Client: The target is an Hpt domain-containing protein from Pseudomonadaceae: MPDLPMDLDPVVQSTLRELMQDDYPLLLDTFIQDGKKRLATLASSLERQHWDTFRQAAHSFKGSCGNMGAEALQYACERAEQAGLHGDAEVASQCYLEMRELFQRVQLRLER

The starting nanobody, numbered sequentially along its chain, is: EVQLVESGGGLVKPGGSLRLSCAASGFPFRVYSLAWFRQAPGKEREFVSAINRFGNTYYADSVKGRFTISRDNAKNSLYLQMNSLRAEDTAVYYCAAVLGLFLPLTEEEDYDYWGQGTLVTVSS

Predicted structure:
Amino acid sequence: MPDLPMDLDPVVQSTLRELMQDDYPLLLDTFIQDGKKRLATLASSLERQHWDTFRQAAHSFKGSCGNMGAEALQYACERAEQAGLHGDAEVASQCYLEMRELFQRVQLRLER
Amino acid sequence: EVQLVESGGGLVKPGGSLRLSCAASGFPFRVYSLAWFRQAPGKEREFVSAINRFGNTYYADSVKGRFTISRDNAKNSLYLQMNSLRAEDTAVYYCAAVLGLFLPLTEEEDYDYWGQGTLVTVSS
């Protein structure tokens, strides 16, 4: 386990580039667009305290972050999922803000 | 707008076969993982089979050897070939999709997009 979670694991990205071939740019764009949509769902469900929706969005985002090697964002998604499971509004809000910042950093690195 | 539309359901005798189709639009189908779930009357929706973008497949034990999942990326379509059908296969079958690369992806909550379902009835 790494001491500090990475914004984006370059080994995972290199592997994805090889596996996806010509579809690699499509995968990246799709991840970014889906990430924006999931963050919007998280914000809306947090505001309305719709905890099942919040938890499901965090769970799905955690999975796609793991596939992409977005380790720090993946950990934030896991904590958000747990906060949604327990209906913990304060922790969920903190996780959402962190996820938004981490996603922005991931997006910038993917767009290089 | 994302759409998943199932078709091919119907009434079939035990031992018979059916092929289900799911037509997808509104998302980049070829990088998504796809799945079939089913829900029998009075029961919770259960996993049937999944296929990822690489063609790797995973099956619930109850259908293994009888059902075959496949995809056609050129047609944005997912298929389920169901052979040796039994009464307990009677259910509404749902197509599902998620941006995920690695199986097994067997939980309802793993999937973001869902179709409205097609009814399969296996009866004498």

Consultant: Every structure and outcome here is a computed prediction, plausible but untested by experiment.

Client: How does L99N+L103R in the binder fare?

Consultant: It greatly underperforms the start in silico. Leu99, in the binder's CDR3 loop, rests against target Thr30, Phe31 and Asp34, while binder Leu103 has no stable contact. The mutant cannot be placed reliably, so its contacts are unknown. Losing a nonpolar side chain at 99 may be costly, but either substitution could be responsible.

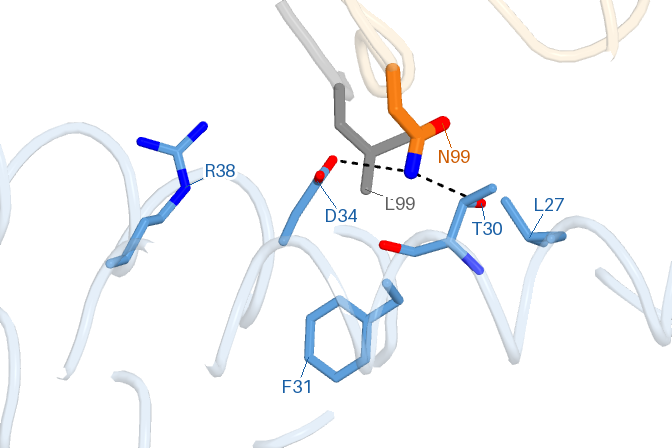
L99N near target Thr30, Phe31 and Asp34, with the old side chain gray, the new one orange and target residues blue. Only one of the repeated predictions is pictured each time, with dashes for its possible hydrogen bonds; the discussion ignores those that don't recur across predictions.

Client: What about R53N+L99H?

Consultant: The calculation strongly disfavors it. Arg53, in the binder's CDR2, lies against target Met20 and forms a salt bridge with Asp23, whereas asparagine only grazes Met20. Binder His99 keeps target Thr30 and Phe31 and hydrogen-bonds to the Leu27 backbone, but leaves Asp34. Both the lost contacts at 53 and the added polarity at 99 may contribute.

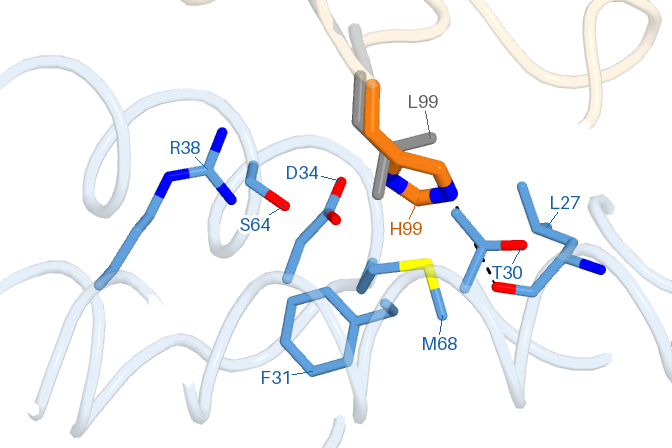
L99H beside target Leu27, Thr30, Phe31 and Asp34.

Client: And R53V+L99F?

Consultant: In silico it comes out about level with the start, which stays the running best. Binder Val53 gives up arginine's contacts with target Met20 and Asp23. Binder Phe99 keeps target Thr30 and Phe31, trading Asp34 for Leu27 and Ser64. Broader packing by the ring may offset the loss at 53.

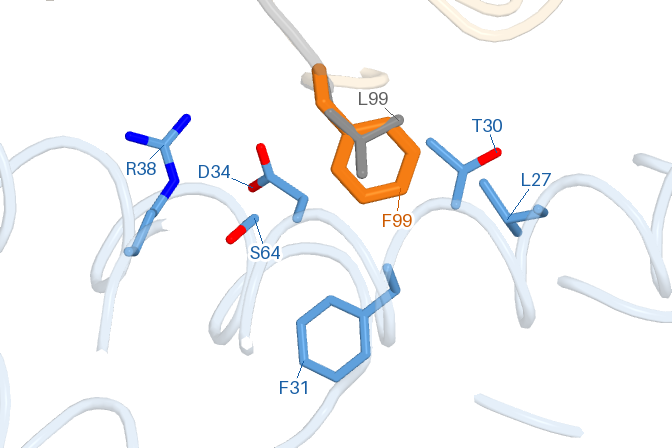
L99F among target Leu27, Thr30, Phe31 and Ser64.

Client: What does V31L+L99F do?

Consultant: The calculation has no real preference, so neither substitution is kept. Binder Phe99 again adds target Leu27 and Ser64. In CDR1, leucine at 31 keeps target Leu26 but swaps Met20 for Thr30, while binder Pro28 and Arg30 lose packing. The larger residue may unsettle its own loop.

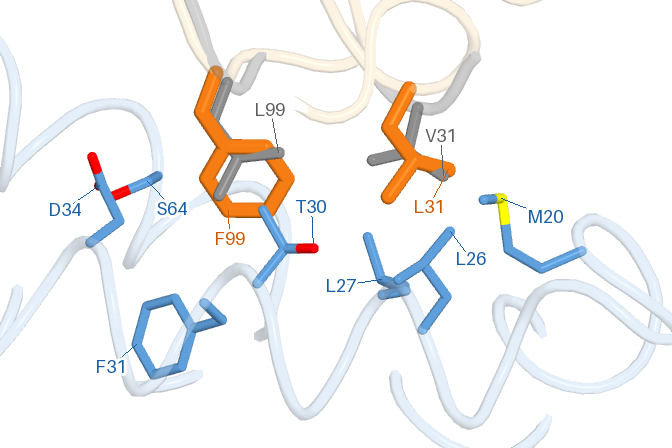
V31L+L99F with target Met20, Leu26, Leu27, Thr30 and Phe31.

Client: How about R53W+Y113S?

Consultant: This mutant underperforms by a wide margin in silico. Binder Trp53 covers target Leu19 and Met20 but loses the salt bridge to Asp23. Binder Tyr113 only brushes target Asp34, and serine makes no lasting contact. Leaving Asp23 may hurt, though the valine mutant tolerates that, so tryptophan's bulk or the serine could also matter.

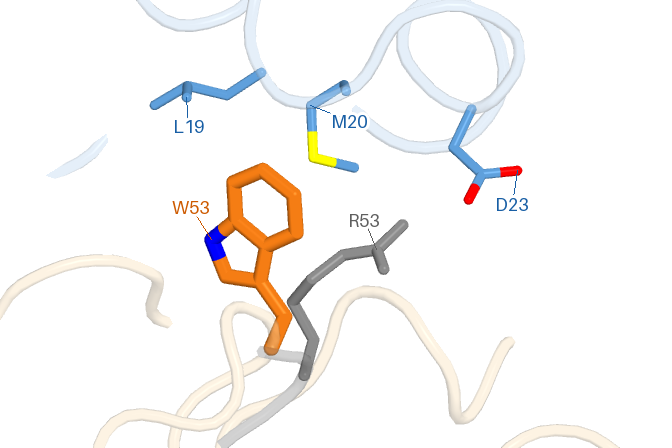
R53W beside target Leu19, Met20 and Asp23.

Client: What happens with F54Y alone?

Consultant: It is heavily disfavored by the calculation. Binder Phe54 sits against target Leu19 and Met20. Tyrosine hydrogen-bonds to their backbones but stops packing against Met20, and farther away binder Glu109 loses its salt bridge to target Arg55. Accommodating the hydroxyl may shift the whole binder, costing more than the new bonds return.

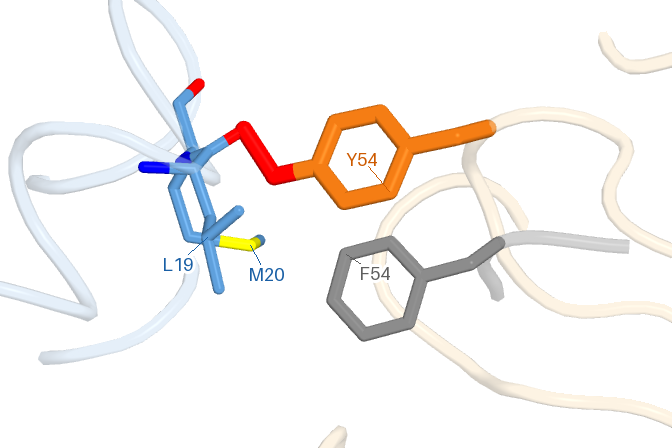
F54Y next to target Leu19 and Met20.

Client: And V31H+L101I?

Consultant: In silico, it badly underperforms the start. Binder Val31 originally touches target Met20 and Leu26, and binder Leu101 touches target Leu27 and Asn67. No dependable arrangement emerges for the mutant. Histidine adds polarity beside a greasy patch and isoleucine branches closer to the backbone, but neither explanation can be checked against new contacts.

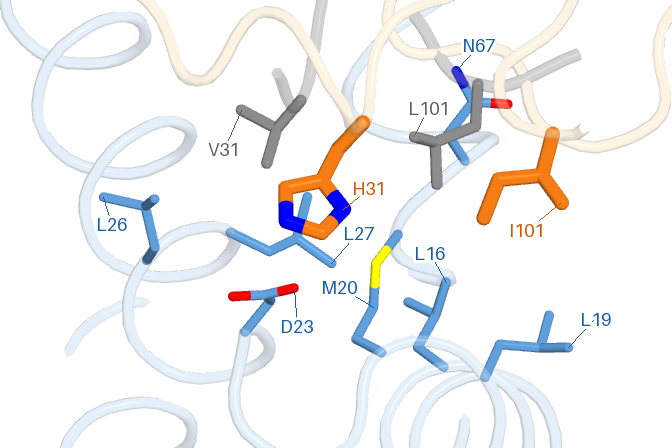
V31H+L101I with target Met20, Leu26, Leu27 and Asn67.

Client: What does R53Y give?

Consultant: It outperforms the start in silico and becomes the running best. Like arginine, binder Tyr53 lies against target Met20 and Asp23, with a hydrogen bond to Asp23 replacing the salt bridge. Binder Leu101 gains target Met20 as binder Val31 and Phe54 release it, and its backbone bonds to target Asn67. Tyrosine seems to suit this mixed surface, offering a ring to the methionine and a hydroxyl to the carboxylate.

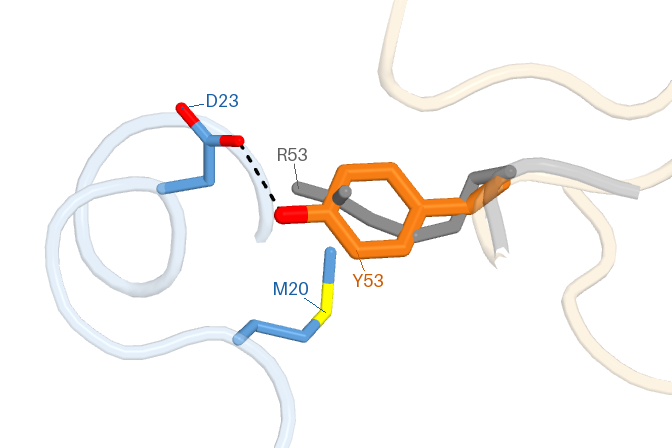
R53Y beside target Met20 and Asp23.

Client: On that background, how does L99Q+F102Q do?

Consultant: The calculation disfavors it sharply. Binder Gln99 keeps target Thr30 and Phe31 and hydrogen-bonds to the Leu27 backbone. Binder Phe102 leans on target Asn67, which glutamine hardly reaches, and binder Leu101 loses its bond there. Burying an amide means stripping away its water, a cost the new bond may not repay, though both substitutions are suspects.

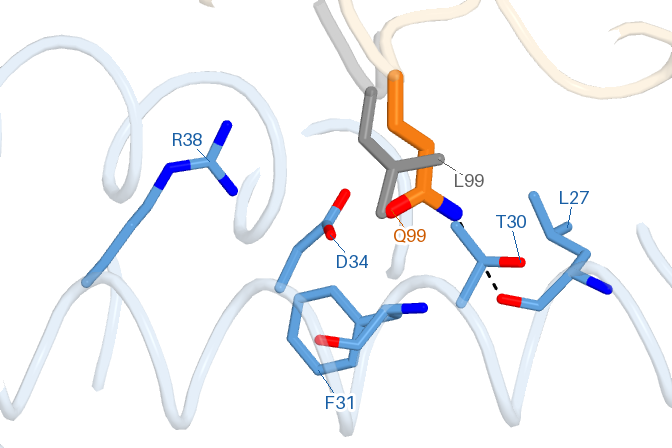
L99Q among target Leu27, Thr30 and Phe31.

Client: What about L99Y+F102E?

Consultant: It far underperforms the running best in silico. Binder Tyr99 reaches target Leu27, Thr30, Phe31 and Ser64, with hydrogen bonds to Leu27 and Ser64. Binder Glu102 largely lets go of target Asn67, and binder Leu101 again loses its bond. The cause could be the hydroxyl at 99, the acid replacing a ring at 102, or both.

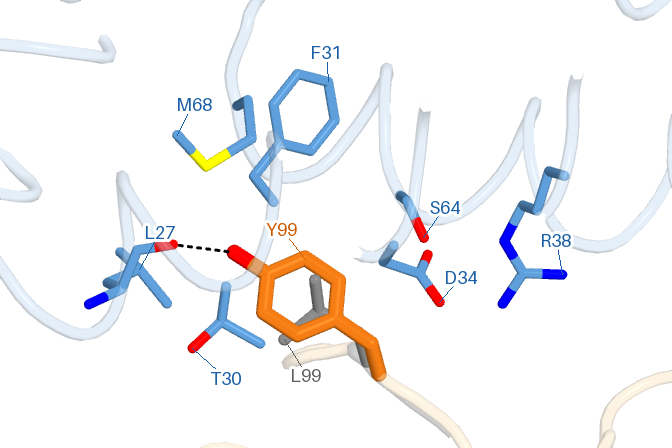
L99Y with target Leu27, Thr30, Phe31 and Ser64.

Client: And L99F+E109D?

Consultant: This pair is favored by the calculation, and both substitutions join R53Y in the running best. Binder Phe99 retains leucine's contacts and adds target Leu27 and Ser64. Binder Asp109 preserves the salt bridge to target Arg55 and the backbone bond to Gln56, giving up packing on His59. Fuller nonpolar packing at 99 is a plausible reason, but the pair shares the credit.

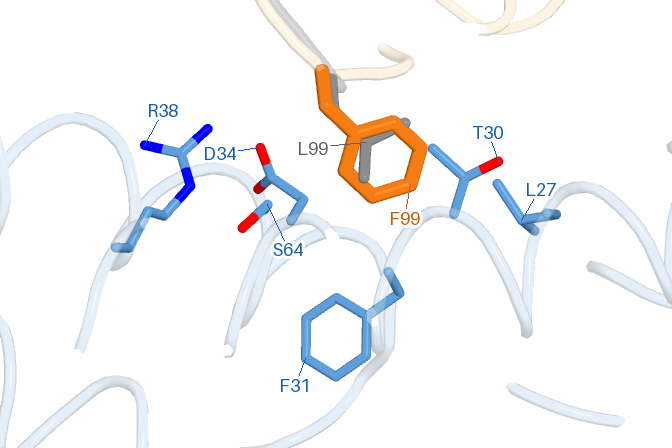
L99F amid target Leu27, Thr30, Phe31, Asp34 and Ser64.

Client: How does F102K+D112G compare?

Consultant: It underperforms severely in silico. Binder Asp112 forms a salt bridge with target Arg38 and hydrogen-bonds to Gln56 and Ser60. Glycine forfeits all of this and may loosen the loop, while binder Lys102 scarcely meets target Asn67, where phenylalanine packs. Any relief from moving an acid away from target Asp34 appears too small to compensate.

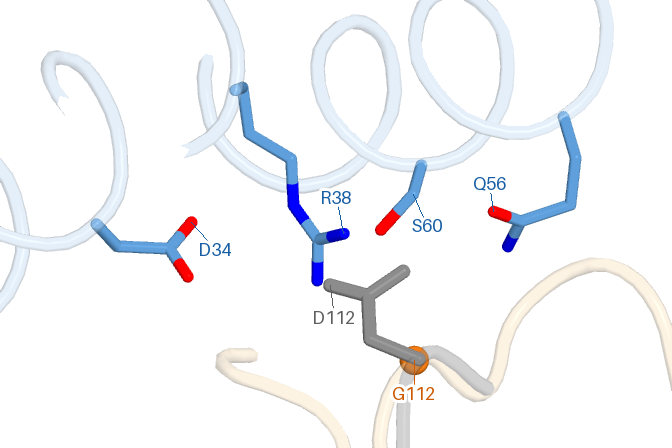
D112G near target Asp34, Arg38, Gln56 and Ser60.

Client: What comes of Y58E+G100R?

Consultant: The calculation favors it, so the running best takes on both substitutions. Binder Gly100 only skims target Asn67, whereas arginine settles against target Gly63. The backbone of binder Phe99 gains a bond to Asn67, although binder Phe102 loses its packing there. Binder position 58 has no consistent contact before or after, so the contacts cannot explain any part it plays.

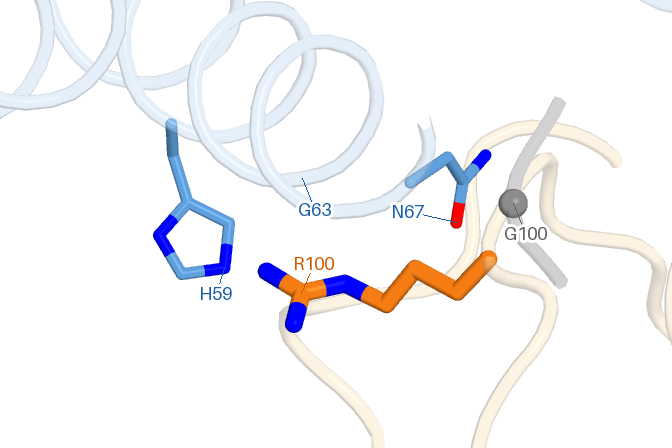
G100R beside target His59, Gly63 and Asn67.

Client: What does F99N do by itself?

Consultant: It greatly underperforms the running best in silico. Binder Phe99 spans target Leu27, Thr30, Phe31, Asp34 and Ser64, while asparagine manages only Thr30 and a hydrogen bond to Asp34. This isolates position 99 and suggests that a small polar group cannot stand in for broad nonpolar packing.

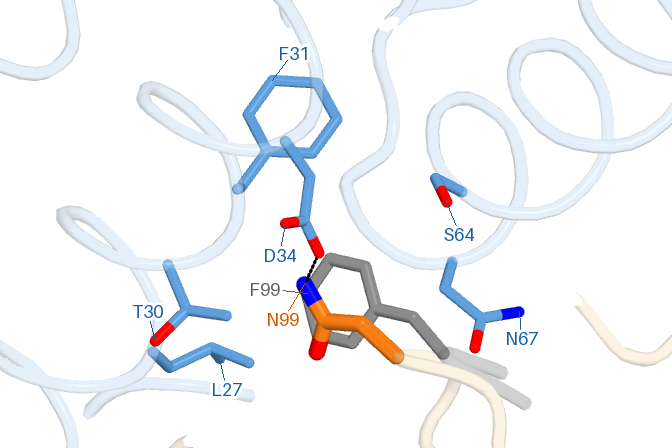
F99N among target Leu27, Thr30, Phe31, Asp34 and Ser64.

Client: And Y32F+D109E?

Consultant: The result is essentially a tie in silico, and the running best stands. Either ring at binder position 32 only grazes target Thr30. Binder Glu109 rests on target His59, losing aspartate's links to Arg55 and Gln56 but also its closeness to the like-charged target Glu81. Those effects may roughly cancel.

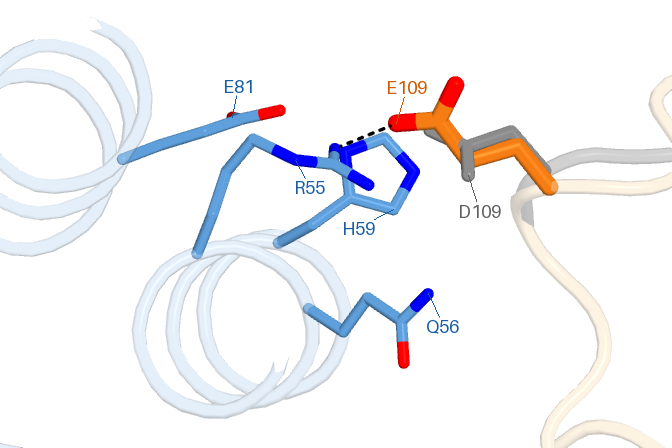
D109E with target Arg55, Gln56, His59 and Glu81.

Client: How about F99Q?

Consultant: It is strongly disfavored by the calculation. Of the ring's contacts, binder Gln99 retains only target Thr30. Binder Tyr32 picks up target Thr30 and Asp34 without rescuing the mutant. A longer amide than asparagine still falls far short, which again points to a need for nonpolar bulk.

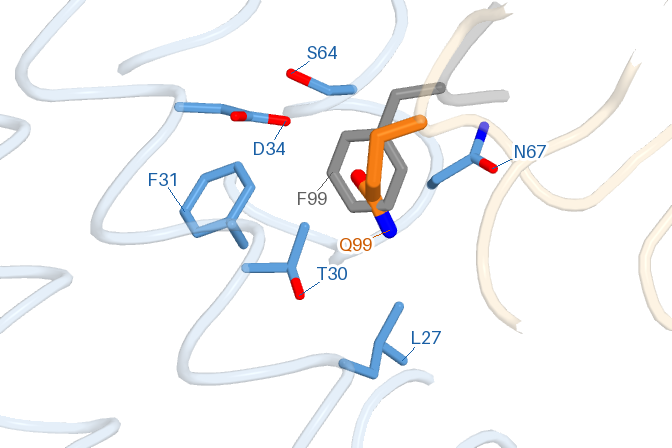
F99Q beside target Leu27, Thr30, Phe31 and Ser64.

Client: What happens with R100L+D109L?

Consultant: That mutant underperforms in silico. Binder Leu100 keeps target Gly63 and adds Ser64, while binder Leu109 lies against target Gln56 and His59 but cannot form the salt bridge to Arg55. Binder Phe99 also loses its backbone bond to target Asn67. Greasy contacts seem a poor exchange on this polar stretch, though the substitutions' effects cannot be separated.

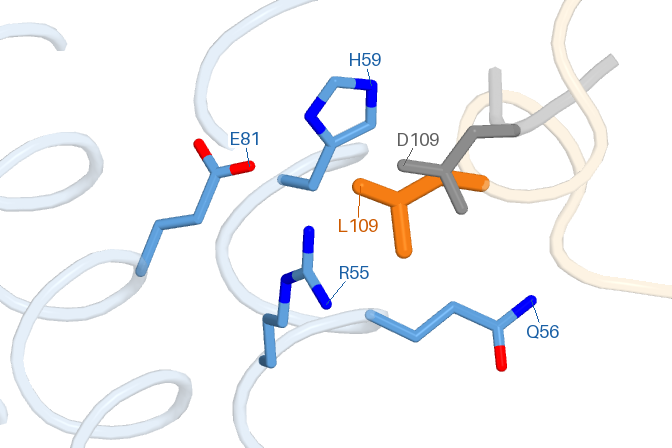
D109L near target Arg55, Gln56, His59 and Glu81.

Client: How does F54I+F102L fare?

Consultant: By a large margin, it underperforms in silico. Binder Ile54 loses phenylalanine's hold on target Leu19 and Met20, and neighboring binder Tyr53 comes away from target Asp23. Binder position 102 has only glancing contacts either way, so the lost ring at 54 is the likelier cause, though unproven.

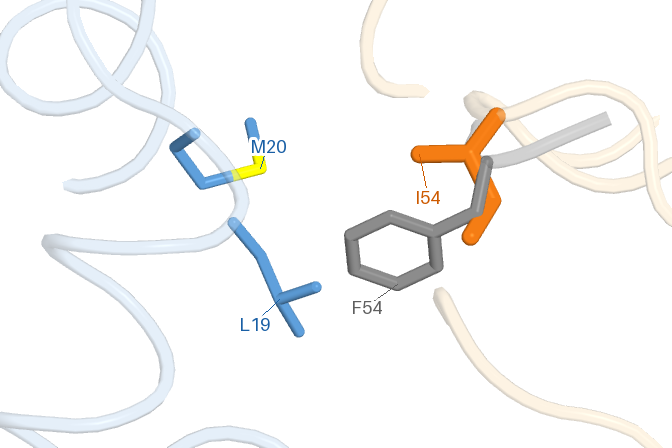
F54I next to target Leu19 and Met20.

Client: And Y53F+D110E?

Consultant: The calculation disfavors it, so the running best is unchanged. Binder Phe53 still touches target Met20 and Asp23 but lacks the hydroxyl that bonds to Asp23. Binder Glu110 loses aspartate's hydrogen bond to target His59, and neighboring binder Asp109 parts from target Arg55 and Gln56. Lost polar contacts at either site could account for the result.

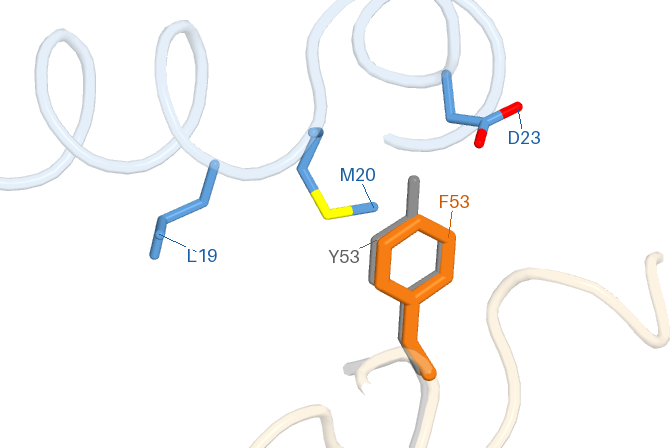
Y53F beside target Leu19, Met20 and Asp23.

Client: Which design is best overall?

Consultant: The one carrying R53Y+Y58E+L99F+G100R+E109D, which far outperforms the start in silico and has a confidently predicted interface: EVQLVESGGGLVKPGGSLRLSCAASGFPFRVYSLAWFRQAPGKEREFVSAINYFGNTEYADSVKGRFTISRDNAKNSLYLQMNSLRAEDTAVYYCAAVFRLFLPLTEEDDYDYWGQGTLVTVSS

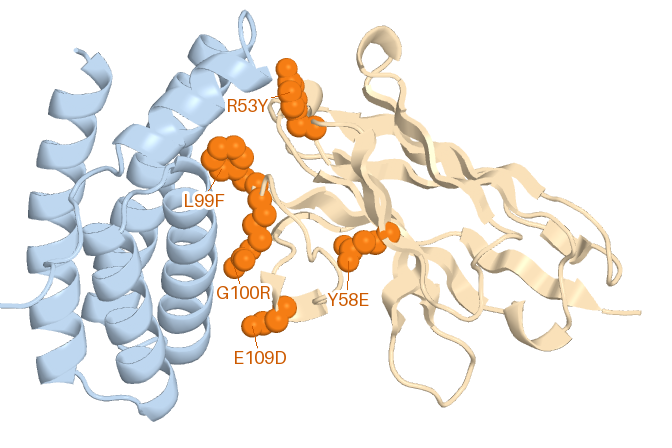
The final complex, with the target pale blue, the binder pale orange and the side chains that differ from the start as orange spheres.

Client: What does this target want from a binder?

Consultant: The predictions favor a large nonpolar side chain at binder position 99, with phenylalanine covering target Leu27, Thr30, Phe31 and Ser64. Nearby, binder Leu101 meets target Met20 and Leu27, the loop backbone bonds to target Asn67, and binder Arg100 rests on target Gly63, though its benefit is inseparable from Y58E.

Around target Leu19, Met20 and Asp23, they favor phenylalanine at binder position 54 and tyrosine at 53, with binder Arg30 supplying a salt bridge and Val31 covering target Leu26. On the polar side, they favor acids at binder positions 109, 110 and 112, facing target Arg55, His59 and Arg38 respectively.

The clearest things to avoid in the binder, by these predictions, are amides at 99 and a hydroxyl on the ring at 54. Paired substitutions also argue, less directly, against histidine or tyrosine at 99, replacing Phe102, and removing the acids at 109 or 112.